# Designing a minibinder for a Microbulbifer DUF7674 protein

The target is a DUF7674 family protein from Microbulbifer, or possibly one domain of it.

Target sequence: MDLDTFCRKIKETYPEISAKTDKVYDDYWNRLVQMEFSSYAWFESLANTLNSEMKKKVVADNYQALFKTISKEYELGESGVMNAIDVAFVENLFWQVQCDDAQPYWEVMPDNLKELYVGFHGQEPL

Its binding site combines a largely hydrophobic loop with neighbouring helices that carry aromatic, polar and acidic side chains. The binder is a helical protein of 92 residues.

Starting binder: SEQVRRLLLPLRPYFPEIRVEAEEILAEALEAEEEVAAQEAENKEIDKVAEGEAGRKAQRARRKNNETAKMDLAYTRNLSRAIIETIDELLA

Computed backbone of the complex, before any changes:
Amino acid sequence: MDLDTFCRKIKETYPEISAKTDKVYDDYWNRLVQMEFSSYAWFESLANTLNSEMKKKVVADNYQALFKTISKEYELGESGVMNAIDVAFVENLFWQVQCDDAQPYWEVMPDNLKELYVGFHGQEPL
Amino acid sequence: SEQVRRLLLPLRPYFPEIRVEAEEILAEALEAEEEVAAQEAENKEIDKVAEGEAGRKAQRARRKNNETAKMDLAYTRNLSRAIIETIDELLA
Repeated sequence: MDLDTFCRKIKETYPEISAKTDKVYDDYWNRLVQMEFSSYAWFESLANTLNSEMKKKVVADNYQALFKTISKEYELGESGVMNAIDVAFVENLFWQVQCDDAQPYWEVMPDNLKELYVGFHGQEPL
Repeated sequence: SEQVRRLLLPLRPYFPEIRVEAEEILAEALEAEEEVAAQEAENKEIDKVAEGEAGRKAQRARRKNNETAKMDLAYTRNLSRAIIETIDELLA
């Protein structure tokens, strides 16, 4: 599917994390002016939202299904979806997250997403 | 927007200078948006012939830079326009 369709699917399937992501997205992009919506930027905001959840010690199992859905679409989606998952979402995961907080989330991440992370960062977030 | 209006009201004595700066920033952002669009079109041609892992890495980097630039420039354009329009409204 294309990136905009995938973004809508995530919002429909995972409404709680998506509402938190909408707030992060809006606080950054829409606070002063109204911006045309960007699904690419939304997936950056999703990564940042999950990083905040890690710092708050939210249980990683809450997001295992979300990671699996993203992992599956990385394999099946168009190049725009693959790119957004790689460099908008995965690249920004674990930013400024301490190793103890990152560990549970890394454990539930599918292998292809782990490979993207290590491929860019050169190491695990542990 | 109401947020822009609130930020500008205490700066009324400086509206002429602020408006000149916003116009310059807007003009530069519009020109840069045209350059990014041209680069995006060029990247599509380069990507048709890109091969191997090195080609895929370069493609990802070009796409990341292009998407980031598009969002930043659109934000700059919209904010500069909002500043100009709000100043003109407040001076009316």

The binder's third helix runs from the target's Asn83, Asp86 and Glu91, past its Tyr40 and Trp29, to the loop holding Leu32, Val33 and Met35. The binder's N-terminal end also meets that loop. All structures and binding outcomes here come from computed models of the complex, with nothing measured. Each round makes one or more substitutions in the baseline, the best design so far.

1. Val4 to Glu pushes predicted binding sharply downward. Val4, in the first helix, rests against the target's Leu32, and with glutamate the binder has no reliable predicted placement. A charge is probably a poor partner for that hydrophobic side chain.

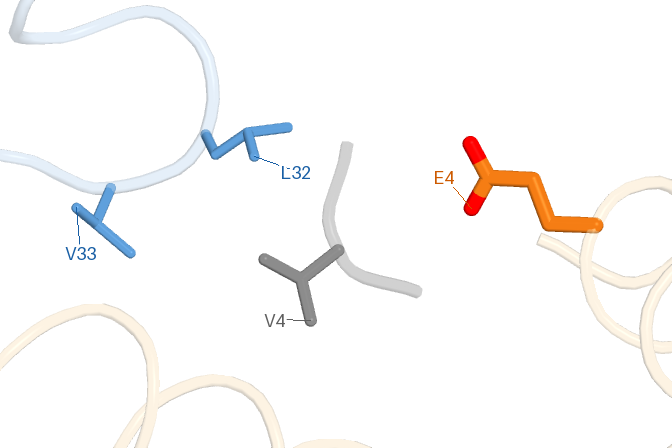
Val4 to Glu, laid onto the earlier design's pose, with the old side chain gray, the new one orange and target Leu32 and Val33 blue. Throughout, dashed lines are the polar contacts of just the one model drawn; the description keeps to bonds found in a majority of the models.

2. Introduced into this binder, Ala74 to Tyr is a large setback for predicted binding. The alanine, in the third helix, only grazes the target's Met35, and the variant cannot be placed with confidence. There may be too little room for a ring beside the loop.

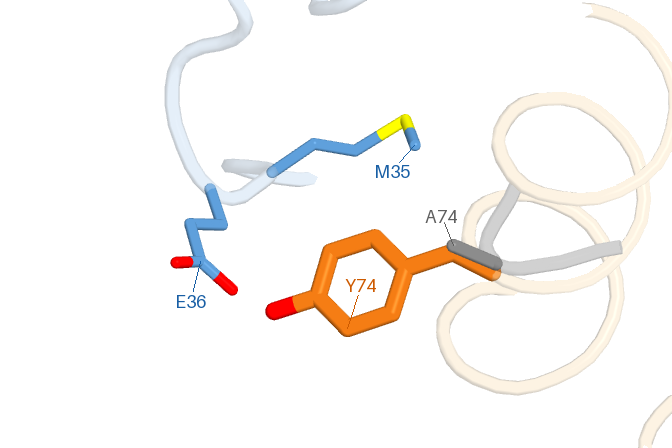
Ala74 to Tyr, with target Met35 and Glu36.

3. With Arg63 to Glu, predicted affinity is much higher, and the variant becomes the baseline. Arginine hydrogen-bonds to the target's Ser79 and lies against Asn83; glutamate both touches and hydrogen-bonds to Asn83. A helical turn away, binder Arg60 gains a hydrogen bond to the target's Tyr74 and packing against Tyr74 and Asn83. Removing a neighbouring positive charge may let Arg60 settle there.

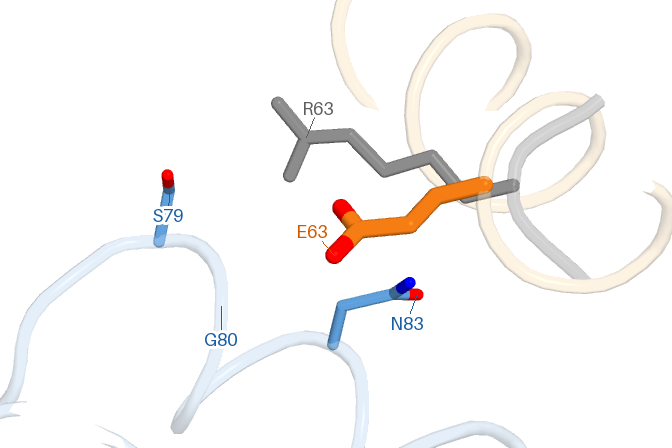
Arg63 to Glu, with target Ser79, Gly80 and Asn83.

4. The Lys64 to Gln variant looks like a worse binder than the baseline in the model. Glutamine stays against the target's Val87 and adds packing and a hydrogen bond with Tyr40, but gives up the salt bridge to Glu91. Binder Arg60 also loses its hold on the target's Tyr74 and its packing against Asp86. A neutral side chain apparently cannot make up for the charge pair.

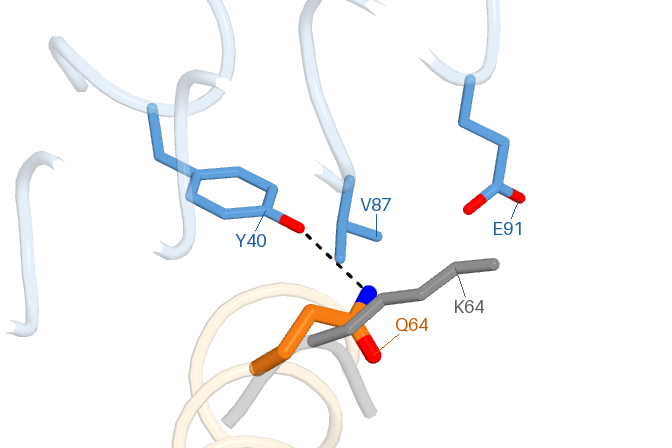
Lys64 to Gln, with target Tyr40, Val87 and Glu91.

5. Relative to the baseline, Glu63 to Lys is predicted to bind worse. Lysine still touches the target's Asn83 but lacks the hydrogen bond, and binder Arg60 loses what it gained in round 3. This supports the idea that a positive charge at 63 unsettles Arg60.

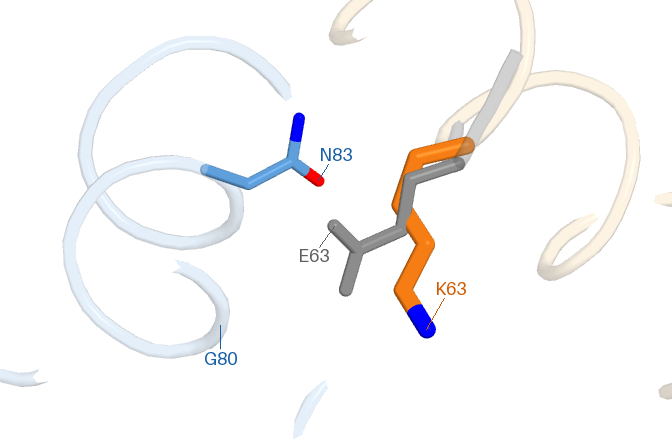
Glu63 to Lys, with target Gly80 and Asn83.

6. The variant with Arg60 to Gln and Tyr75 to Lys is one to drop: it is expected to bind far worse. No convincing complex emerges. Glutamine cannot keep Arg60's salt bridge to the target's Asp86, while lysine puts a charge where Tyr75 nestled among the target's Trp29, Val33 and Met35. Either change could be responsible.

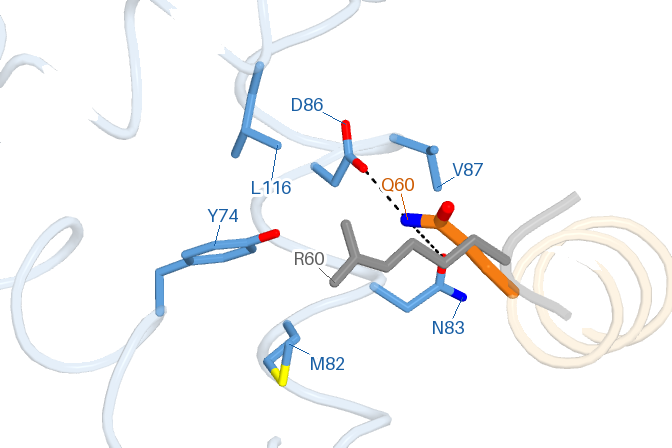
Arg60 to Gln, with target residues including Tyr74, Asn83 and Asp86.

7. Together, Val4 to Ala and Arg60 to Ile push predicted binding far downward. Alanine no longer reaches the target's Leu32. Isoleucine touches only the target's Val87, whereas arginine engaged Tyr74, Asn83 and Asp86. Both ends of the interface lose contacts, so the cost cannot be assigned to either alone.

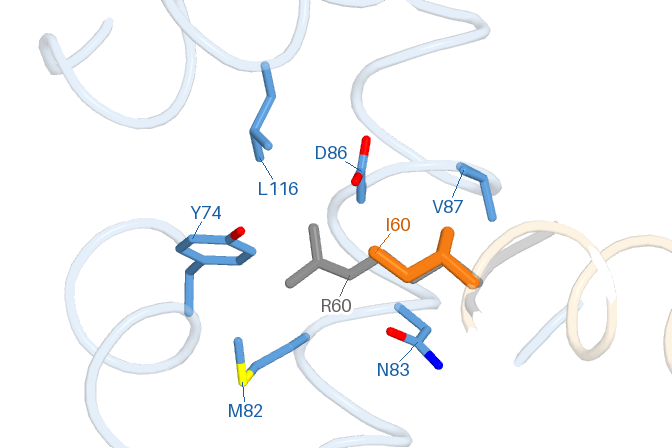
Arg60 to Ile, with target residues including Tyr74, Asp86 and Val87.

8. In this binder, Asn78 to Leu is a setback for modelled binding. Leucine lies against the target's Val33 and Met35, but cannot make asparagine's hydrogen bond to the backbone of Gln34. Binder Arg60 also stops packing against the target's Tyr74. Even a hydrophobic loop has polar backbone groups, and pairing with one seems worth more here than extra nonpolar surface.

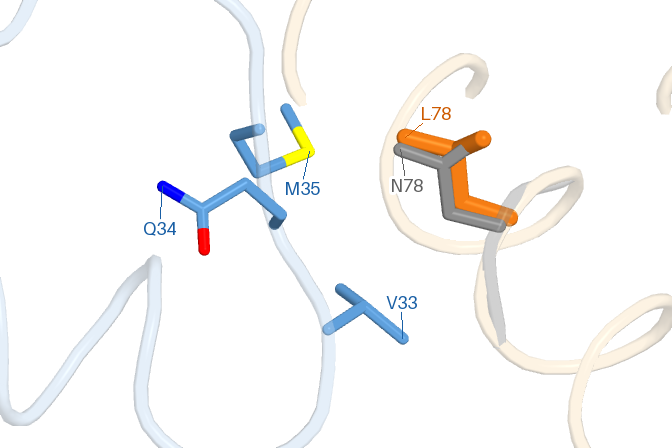
Asn78 to Leu, with target Val33, Gln34 and Met35.

9. With Lys64 to Tyr and Tyr75 to Ser, predicted affinity is much lower than the baseline's. The binder's position becomes uncertain. The pair removes both the charge facing the target's Glu91 and the ring covering its Trp29, Val33 and Met35, and either loss may matter.

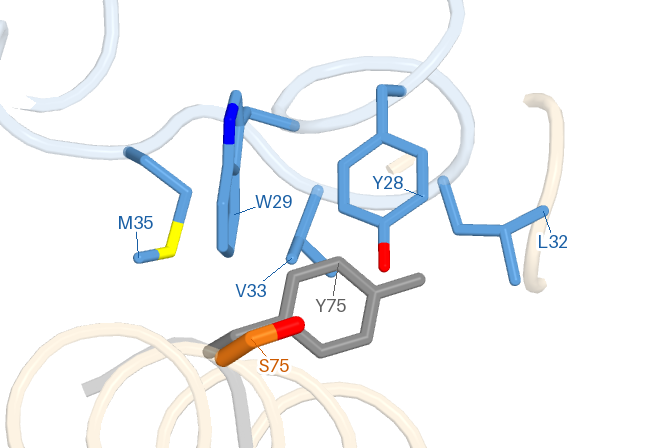
Tyr75 to Ser, with target residues including Trp29, Val33 and Met35.

10. The Glu67 to Tyr variant looks like a far worse binder in the prediction. Both side chains lean on the target's Tyr40, in the middle of the interface. The losses appear elsewhere: binder Arg60 lets go of target Tyr74, and binder Met71 of target Met35. The ring may shift how the helix sits.

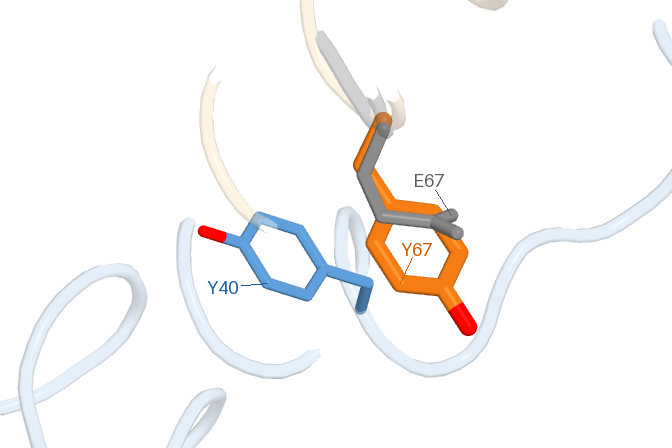
Glu67 to Tyr, with target Tyr40.

11. Relative to the baseline, Glu63 to Arg with Glu67 to Trp is expected to bind worse. Arg63 hydrogen-bonds to the target's Ser79 instead of Asn83, and tryptophan spreads over its Tyr40, Ala41 and Glu44. Meanwhile, packing is lost between binder Arg60 and target Tyr74, and between binder Met71 and target Ala41. Tryptophan's broad contact may soften the loss, but its effect is not isolated.

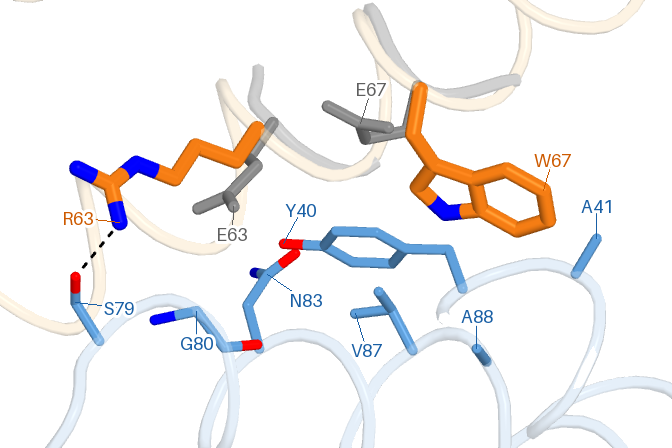
Glu63 to Arg and Glu67 to Trp, with target residues including Tyr40, Ala41, Ser79 and Asn83.

12. The Glu67 to Met variant is dropped, with far worse predicted binding. Methionine keeps the contact with the target's Tyr40, yet binder Arg60 and Met71 suffer the same losses as in round 10. Ring bulk alone therefore seems an unlikely cause. Glutamate's charge may matter, though its contacts do not show why.

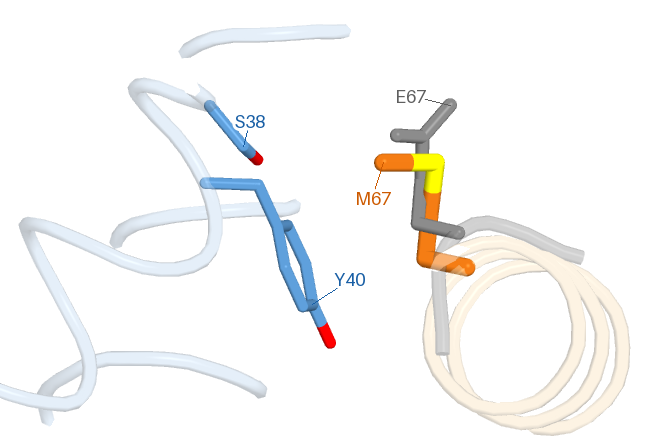
Glu67 to Met, with target Ser38 and Tyr40.

13. Leu79 to Phe pushes computed binding downward. Either side chain sits against the target's Leu32 and Val33, so the ring finds no new partner, while binder Met71 loses the target's Ala41. The smaller leucine probably fits the loop better.

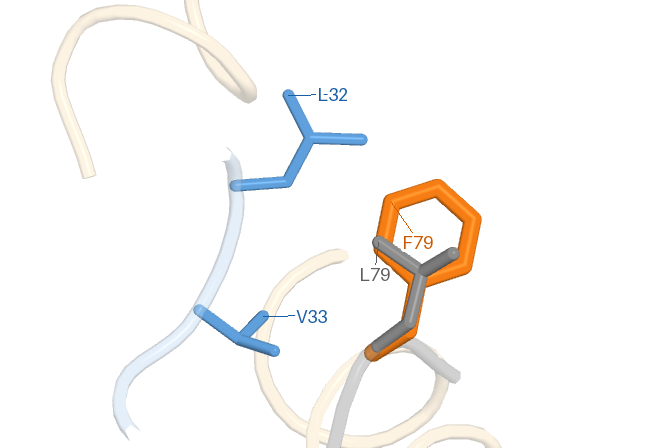
Leu79 to Phe, with target Leu32 and Val33.

14. Introduced together, Glu67 to Tyr and Tyr75 to Phe are a large setback for predicted binding. Tyr67 touches the target's Tyr40 and Ala41 and hydrogen-bonds to Glu44. Phe75 keeps the target's Val33 and Met35 but misses Trp29, and binder Arg60 loses contacts with target Tyr74 and Asp86. Tyr67 alone was already very costly, so this says little about the hydroxyl at 75.

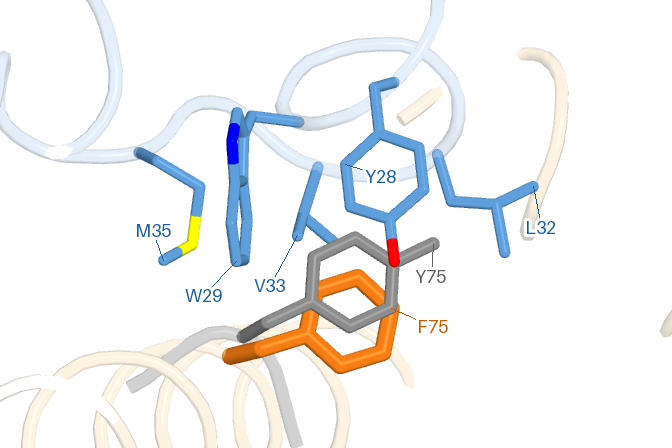
Tyr75 to Phe, with target residues including Trp29, Val33 and Met35.

15. With Asp47 to Glu and Gln59 to Tyr, predicted affinity is higher, and both join Glu63 in the baseline. Neither original residue touches the target consistently. Now the longer Glu47 reaches from the second helix to hydrogen-bond with the target's Ser79, while Tyr59, on the third, brushes Asn83. Binder Lys57 adds a hydrogen bond to the backbone of target Gly119, and binder Lys64 gains packing against target Glu91. The pair seems to widen the interface, though their separate contributions are unknown.

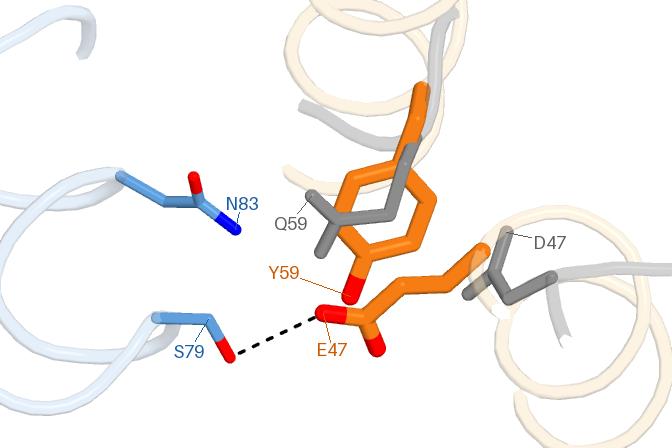
Asp47 to Glu and Gln59 to Tyr, with target Ser79 and Asn83.

16. The variant with Ser1 to Gln and Glu67 to Asp looks like a far worse binder in the model. Glutamine loses serine's hydrogen bond to the backbone of the target's Leu32. Aspartate keeps the charge and still meets the target's Tyr40, but binder Arg60 loses packing against target Tyr74. The missing bond, the shorter acid or both could be responsible.

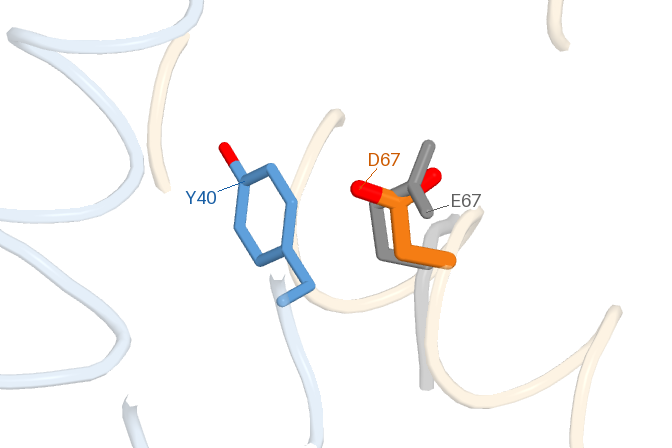
Glu67 to Asp, with target Tyr40.

17. Relative to the baseline, Glu63 to Phe is predicted to bind better, and it is carried forward. The ring gives up the hydrogen bond to the target's Asn83 but spans Tyr40, Asn83 and Val87, while binder Glu47 picks up a hydrogen bond to Asn83. Binder Lys57 and Asn78 gain packing against target Gly119 and Met35 respectively, although binder Met71 loses target Ala41. Position 63 apparently needs no acid in this background, perhaps because Glu47 can take over the polar role.

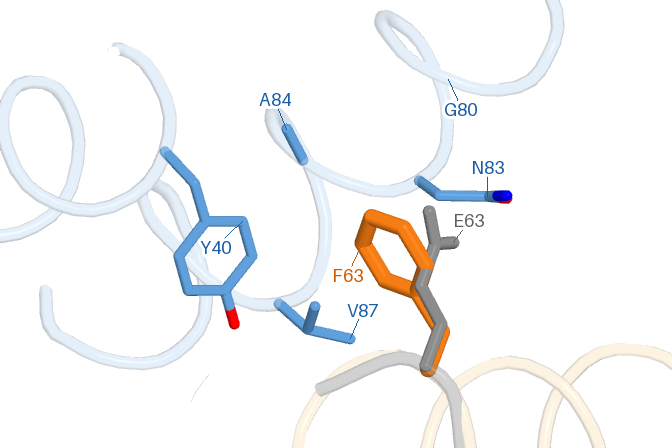
Glu63 to Phe, with target residues including Tyr40, Asn83 and Val87.

18. The Ile18 to Leu variant brings no real gain or loss in predicted binding, so the baseline stays. Neither side chain at this second-helix position keeps contact with the target, which probably explains why the conservative swap matters little.

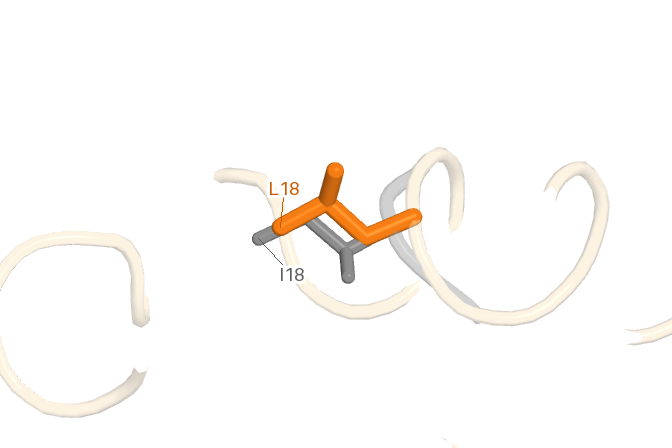
Ile18 to Leu, with no target residue close enough to be drawn.

The best design comes from round 17 and is predicted to bind far better than the start. It carries Asp47 to Glu, Gln59 to Tyr and Arg63 to Phe, and its interface is modelled with confidence.

Final binder: SEQVRRLLLPLRPYFPEIRVEAEEILAEALEAEEEVAAQEAENKEIEKVAEGEAGRKAYRARFKNNETAKMDLAYTRNLSRAIIETIDELLA

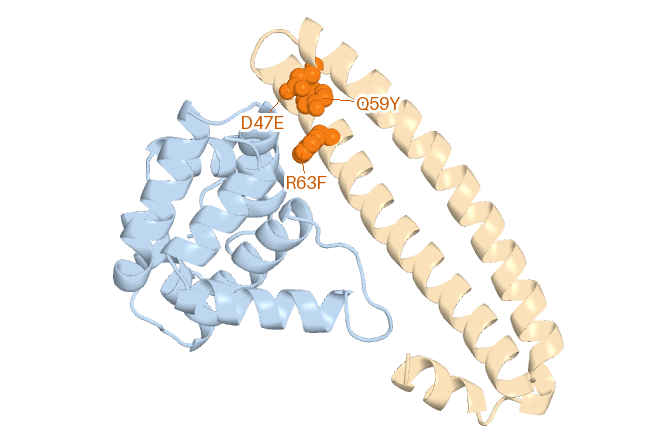
The final complex, with the target pale blue, the binder pale orange and the side chains that differ from the start as orange spheres.

So what does this target want? Along its helices, the predictions favor positive side chains facing the acids: binder Arg60 at target Asp86, also reaching Tyr74, and binder Lys64 at target Glu91. Between them, position 63 does better without a positive charge, and best with phenylalanine across the target's Tyr40, Asn83 and Val87. That ring was tested only alongside binder Glu47 and Tyr59, which are favored as a pair near target Ser79 and Asn83.

At the loop, the favored designs combine hydrophobic packing from binder Met71, Tyr75 and Leu79 with hydrogen bonds from Ser1 and Asn78 to the target's backbone. The evidence is less direct for Met71, which was never changed, and for Ser1 and Tyr75, which were never changed alone.

The predictions also favor keeping binder Glu67, despite its modest contact with target Tyr40. They argue against an acid at binder position 4, bulky rings at 74 or 79, and trading the salt bridge at 64 or the hydrogen bond at 78 for extra packing.